Biochemist: Which surface does this nanobody cover on its target, a CULT domain-containing protein from Solidesulfovibrio?
The target: MVCAACRLMITAPSWRVAVAGTHRHVFANPLGHVFEIGCFAAAPGCAAIGSATSDFSWFPGTLWQAAVCVACGRHLGWRYVQSDGGTFFGLILNRLHQMPENLA
The starting nanobody: QVQLQESGGGLVQPGGSLRLSCAASGSISGIKIMGWYRQDPGKGRELVALIFDNGGTHYAGSVKGRFTISRDNAKNTVYLEMSSLKPEDTAVYYCNARRFVFGQLVETFWGQGTQVTVSS

Co-folded model of the target and the binder:
Amino acid sequence: MVCAACRLMITAPSWRVAVAGTHRHVFANPLGHVFEIGCFAAAPGCAAIGSATSDFSWFPGTLWQAAVCVACGRHLGWRYVQSDGGTFFGLILNRLHQMPENLA
Amino acid sequence: QVQLQESGGGLVQPGGSLRLSCAASGSISGIKIMGWYRQDPGKGRELVALIFDNGGTHYAGSVKGRFTISRDNAKNTVYLEMSSLKPEDTAVYYCNARRFVFGQLVETFWGQGTQVTVSS
Repeated sequence: MVCAACRLMITAPSWRVAVAGTHRHVFANPLGHVFEIGCFAAAPGCAAIGSATSDFSWFPGTLWQAAVCVACGRHLGWRYVQSDGGTFFGLILNRLHQMPENLA
Repeated sequence: QVQLQESGGGLVQPGGSLRLSCAASGSISGIKIMGWYRQDPGKGRELVALIFDNGGTHYAGSVKGRFTISRDNAKNTVYLEMSSLKPEDTAVYYCNARRFVFGQLVETFWGQGTQVTVSS
């Protein structure tokens, strides 16, 4: 799955996880913007930026940081840190493209 | 409002060096990404380099190894050290800054640009 803006490899379907019972969630932020996110165990193409905070977290008991594409800086979602120290990414699905499978 | 002021452009011979500066002023709270773009006439802006607030950097493949982006947080200033300059580096160079609020990119700011010309 690549960044829709610059095509950098961000994550893969094999990294999909369920968090709070499902992989896909629809949330609104305090600015009223609505996001459909997918949860992933890893996103090597993302950089986590800013200080980690629990403010307004969609996943109670977690800290989060914005996650951006390391190549173009596009906002792709958030990295979450769970209370047990585990991490996952909530990635905005319409900002990713799944590349067509090619047998090259 | 955020204002970005570029400086340091000019004419230089192939193989030469320049240092670009971008000073940010105004309401700079929440700026998490700064960078440099460049543009040829009639084309879109091409990313040159990014610097993230975690210290991480990214470079376009065409400049990697020749250009270095750095930040002086005390001066709210980002630098682009350009070495081994080539004629194809000729462009207007724009500073870019991105503000985040509640973990979301909400504003993007651009400087007015500084001309870099690499010619014998």

Structural biologist: It covers strands bearing the target's I49, V68, H33 and F35, and loops around P30 and C72. Numbering is sequential along each chain. Structures and binding changes alike are computed, not measured. Each step mutates the parent, the best nanobody so far, and is compared with it.

Biochemist: In CDR3, Q104 hydrogen-bonds to target N29 and H33 and lies against H33, F35 and H75. What does Q104H do to complex formation?

Structural biologist: It is predicted to be strongly disfavoured, with no reliable pose. A rigid ring may fit badly among the target's rings.

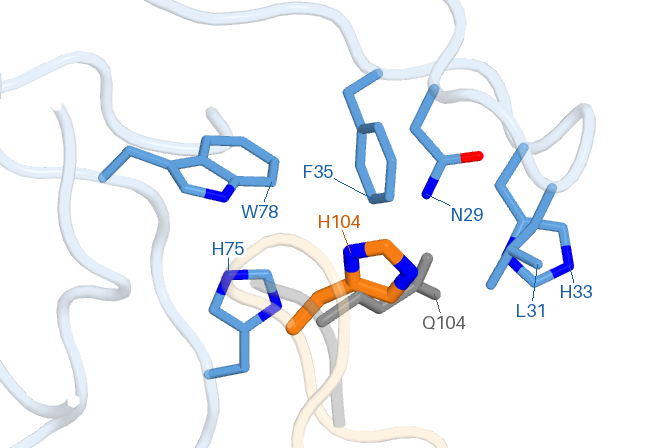
Q104H overlaid on the parent's pose near target N29, H33 and F35, with the old side chain gray, the new orange and target residues blue. In every panel, a dashed line is a polar contact in that particular model; the description keeps to bonds found in a majority of the models.

Biochemist: F102, also in CDR3, rests on target P30, L31 and F56. With F102D alone, would binding stay the same?

Structural biologist: No, it is expected to fall sharply, and the placement becomes uncertain. Burying a charge against that greasy patch is probably costly.

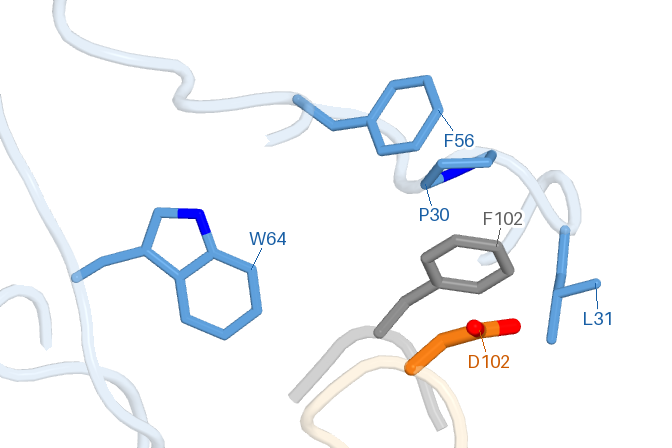
F102D beside target P30, L31 and F56.

Biochemist: CDR3's F100 sits against target I49, A66, V68 and H75. Can I order F100W without losing binding?

Structural biologist: Predicted binding drops, and no dependable pose emerges. Tryptophan may be too bulky there.

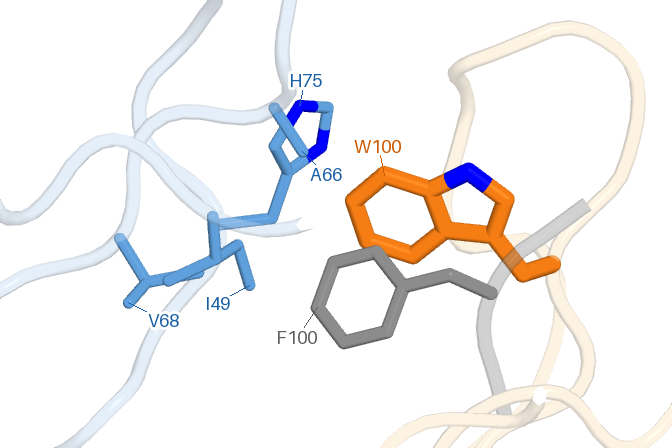
F100W among target I49, A66, V68 and H75.

Biochemist: In CDR2, N54 hydrogen-bonds to the backbone of target A48. How would you summarise N54V?

Structural biologist: Greatly reduced predicted binding, without a settled pose. Valine's side chain cannot make that bond, which may explain it.

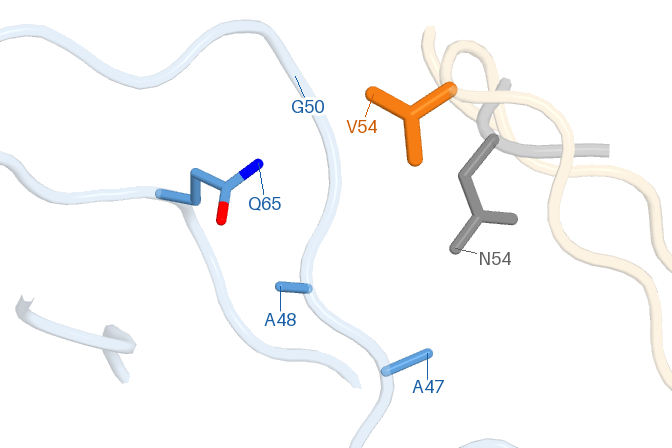
N54V near target A47, A48 and G50.

Biochemist: CDR1's I28 has no steady contact, and CDR3's V106 grazes target L31. Do I28T and V106L together improve recognition?

Structural biologist: Yes, greatly, in the prediction, and this becomes the parent. T28 makes no steady contact either, while L106 settles against L31. Leucine's longer reach may help, but the mutations' effects aren't separated.

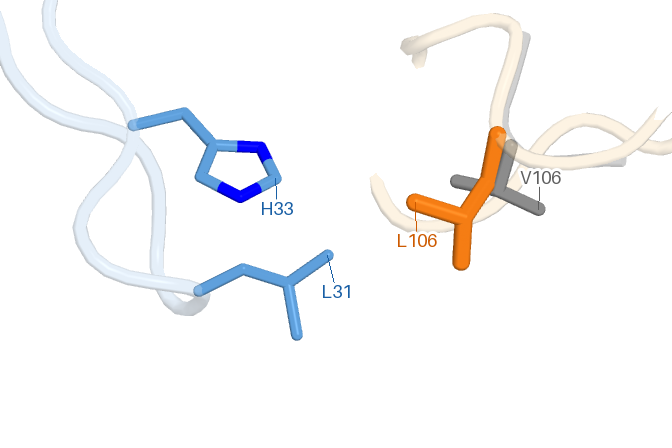
V106L beside target L31 and H33.

Biochemist: CDR3's R98 hydrogen-bonds to the backbone of target C72 and G73, and F100 covers the patch around V68. What do you predict for R98G with F100Y?

Structural biologist: Complex formation is predicted to be heavily disfavoured, with no trustworthy pose. Glycine removes the bonding side chain and tyrosine adds a hydroxyl to nonpolar surroundings; either could be responsible.

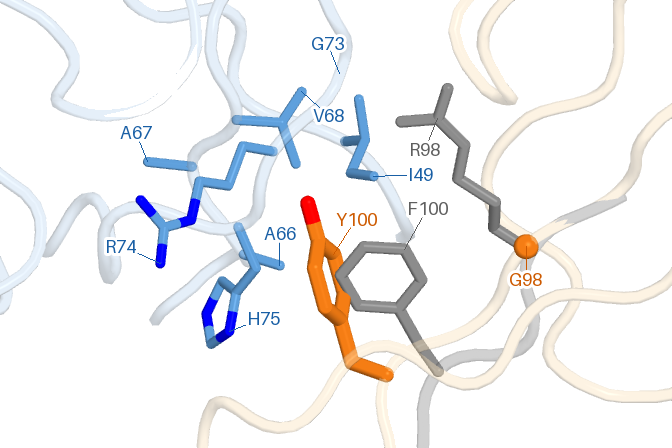
R98G and F100Y overlaid on the parent's pose near target V68, G73 and H75.

Biochemist: CDR2's F52 lies on target I49, V68 and V70. If F52Q is the only difference, does binding hold?

Structural biologist: No, computed binding falls steeply and the pose is unresolved. A polar amide is probably poor cover for those hydrophobic side chains.

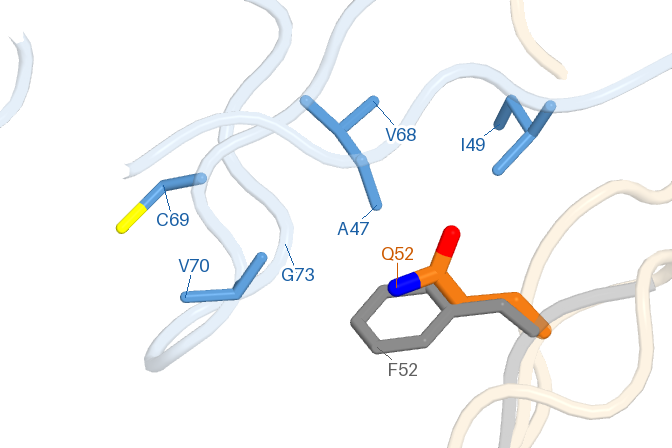
F52Q overlaid on the parent's pose near target I49, V68 and V70.

Biochemist: Back to F102, on target P30, L31 and F56. Is F102Y safe to order?

Structural biologist: Predicted binding holds about steady, so the parent stays. Tyrosine keeps the same contacts, suggesting that the ring matters and a hydroxyl is tolerated.

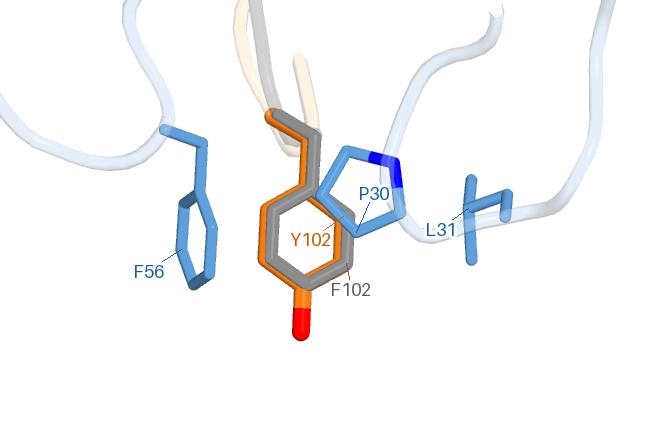
F102Y against target P30, L31 and F56.

Biochemist: The backbone of CDR3's G103 hydrogen-bonds to target H75 and W78. What is the consequence of G103A?

Structural biologist: Much weaker modelled binding, and no clear placement. A methyl may crowd the target or disfavour the backbone shape those bonds need.

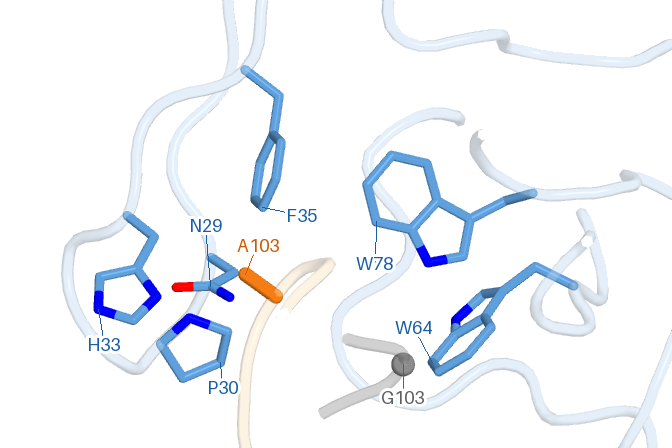
G103A overlaid on the parent's pose near target N29, F35 and W78.

Biochemist: CDR2's H58 touches target A71 and hydrogen-bonds to its backbone. Does H58N improve recognition?

Structural biologist: Yes, predicted recognition improves, and N58 is carried forward. It makes the same contacts, so they don't explain the gain; the smaller amide may simply fit more easily.

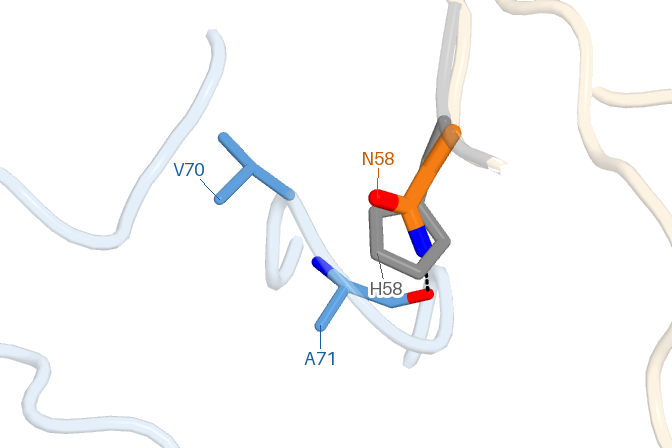
H58N beside target V70 and A71.

Biochemist: R98 still bonds to the backbone of target C72 and G73. How does R98M affect complex formation?

Structural biologist: The model strongly disfavours it and finds no convincing pose. Methionine offers length but, like glycine, no side-chain hydrogen-bond donor, which this loop appears to need.

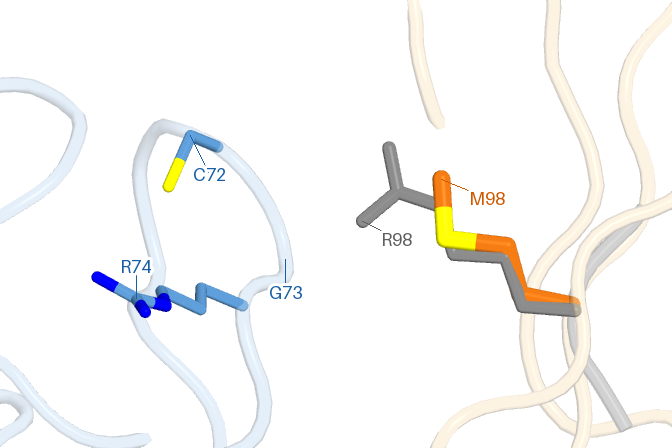
R98M overlaid on the parent's pose near target C72, G73 and R74.

Biochemist: Q104 bonds to target N29 and H33. Would binding stay the same with Q104I?

Structural biologist: Yes, roughly, as predicted, and the parent is kept. Isoleucine still contacts target H33, F35 and H75, but the hydrogen bonds go, as does the binder's L106 contact with target L31. Nonpolar packing may compensate, so those bonds seem dispensable.

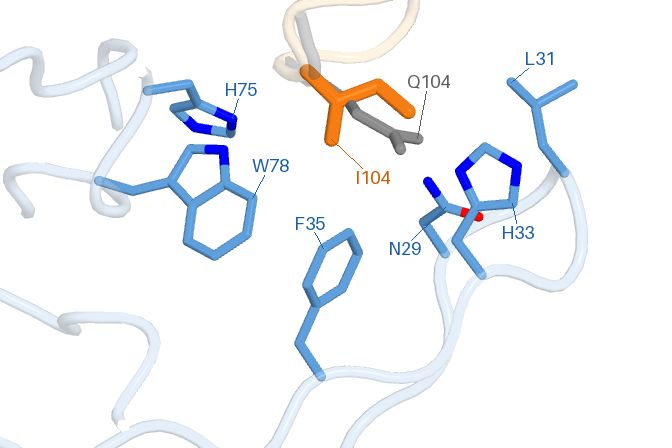
Q104I among target N29, H33, F35 and H75.

Biochemist: The parent's L106 leans on target L31. Can I order L106A without worry?

Structural biologist: No, binding is expected to drop. Alanine makes no steady contact, probably being too short. The binder's F52 also loses touch with target G73, and its Q104 with target F35.

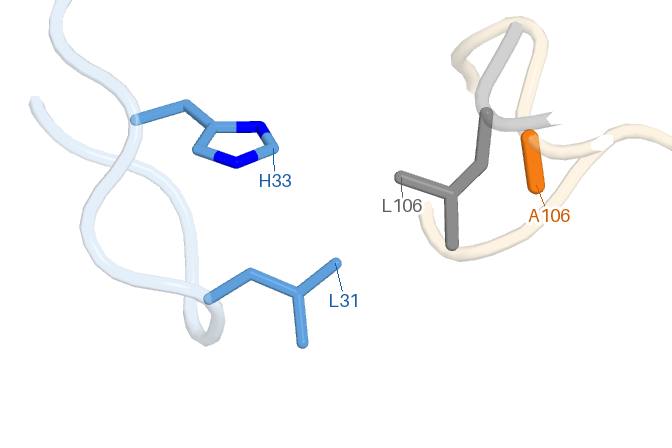
L106A near target L31 and H33.

Biochemist: CDR1's K32 lies along target I49 and G50. How would you sum up K32L?

Structural biologist: Enhanced predicted binding, giving a new parent. Leucine touches the same residues, and plausibly suits I49 better than a charged side chain does.

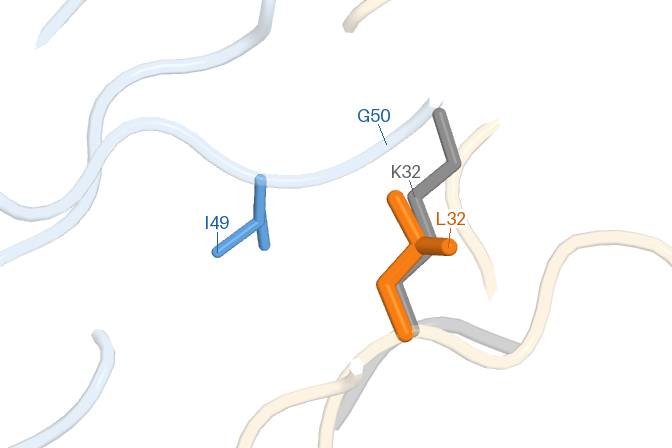
K32L against target I49 and G50.

Biochemist: Next door, the binder's I33 contacts target I49, V68 and G73. Is recognition better with I33T?

Structural biologist: No, it worsens in the model. Threonine only brushes I49, and seems too small and polar to fill that space.

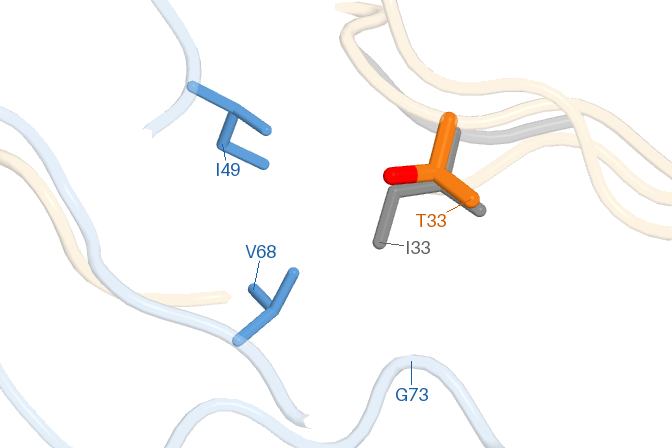
I33T near target I49, V68 and G73.

Biochemist: CDR3's L105 just skims target H75. What is the prediction for L105Y?

Structural biologist: Complex formation comes out much less favourable. Tyrosine reaches target L31 and H33, and the binder's Q104 gains packing on target N29, W58 and W78. But hydrogen bonds vanish from binder N54, G103 and Q104 to target A48, H75 and N29, respectively. The ring may shift the nanobody, costing more than the added contact returns.

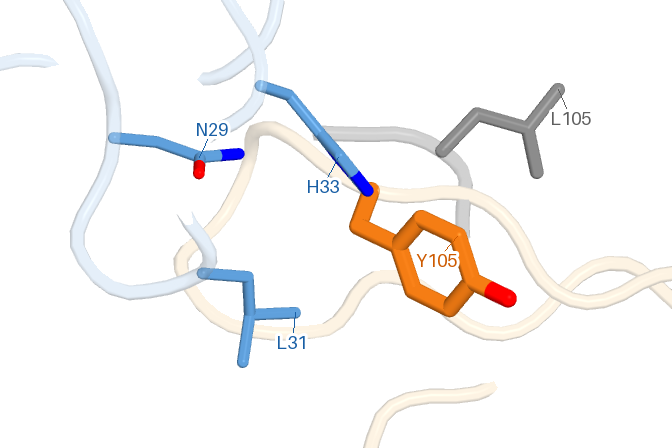
L105Y near target N29, L31 and H33, with the parent overlaid on the new pose.

Biochemist: L32 rests on target I49 and G50, and N58 bonds to target A71. With both L32K and N58R, would binding be unchanged?

Structural biologist: No, a large decrease is predicted, and the pose is in doubt. L32K undoes an earlier gain, but lysine there was compatible with a defined pose, so I suspect arginine is also too long for the site by A71.

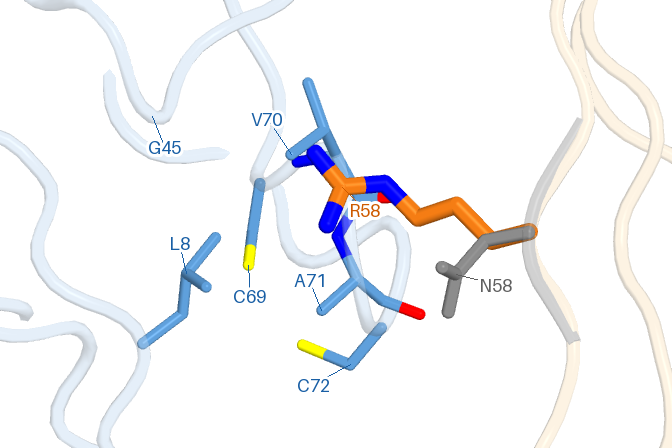
N58R overlaid on the parent's pose near target V70, A71 and C72.

Biochemist: Q104 bonds to target N29 and H33, against F35 and H75. Can I order Q104E without losing binding?

Structural biologist: Yes, predicted binding improves, and it is kept. Glutamate preserves those contacts, and the binder's L105 now packs against target H75. The carboxylate retains glutamine's shape and may pair better with the nearby histidines.

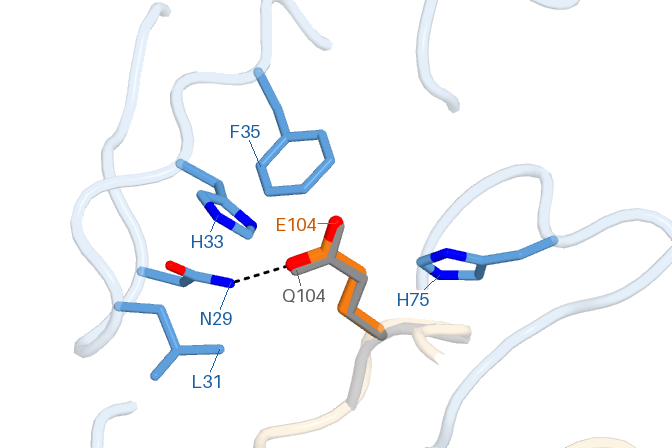
Q104E among target N29, H33, F35 and H75.

Biochemist: Which design is best overall?

Structural biologist: The one carrying I28T, K32L, H58N, Q104E and V106L. It has a confidently modelled interface and far better predicted binding than the start.
Its sequence: QVQLQESGGGLVQPGGSLRLSCAASGSTSGILIMGWYRQDPGKGRELVALIFDNGGTNYAGSVKGRFTISRDNAKNTVYLEMSSLKPEDTAVYYCNARRFVFGELLETFWGQGTQVTVSS

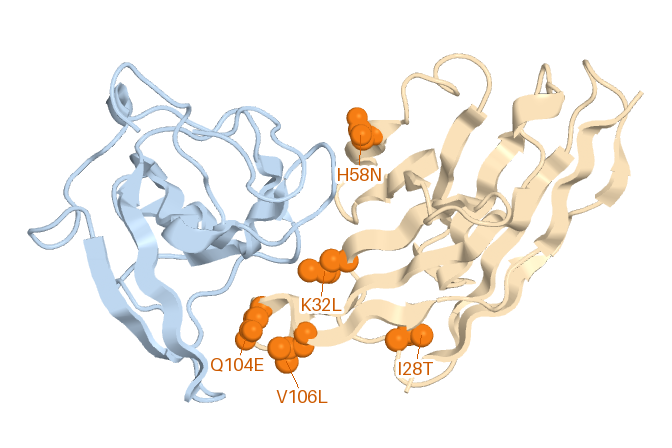
The final complex, target pale blue and nanobody pale orange, with side chains that differ from the start as orange spheres.

Biochemist: So what does this target want from a binder?

Structural biologist: The predictions favour hydrophobic cover around target I49 and V68, from the binder's L32, I33, F52 and F100. Around target L31, they favour phenylalanine or tyrosine at binder position 102 and leucine at 106.

Exposed target backbone appears to want hydrogen-bond partners: binder N54 for A48, N58 for A71, and R98 for C72 and G73. In CDR3, glycine is preferred at 103, and glutamate does best of those tried at 104, though glutamine and isoleucine are tolerated.

The predictions argue against smaller or more polar replacements at binder positions 33, 52 and 106, aspartate at 102, and losing the donors at 54 and 98. They also discourage crowding: tryptophan at 100, alanine at 103, histidine at 104, tyrosine at 105 and probably arginine at 58.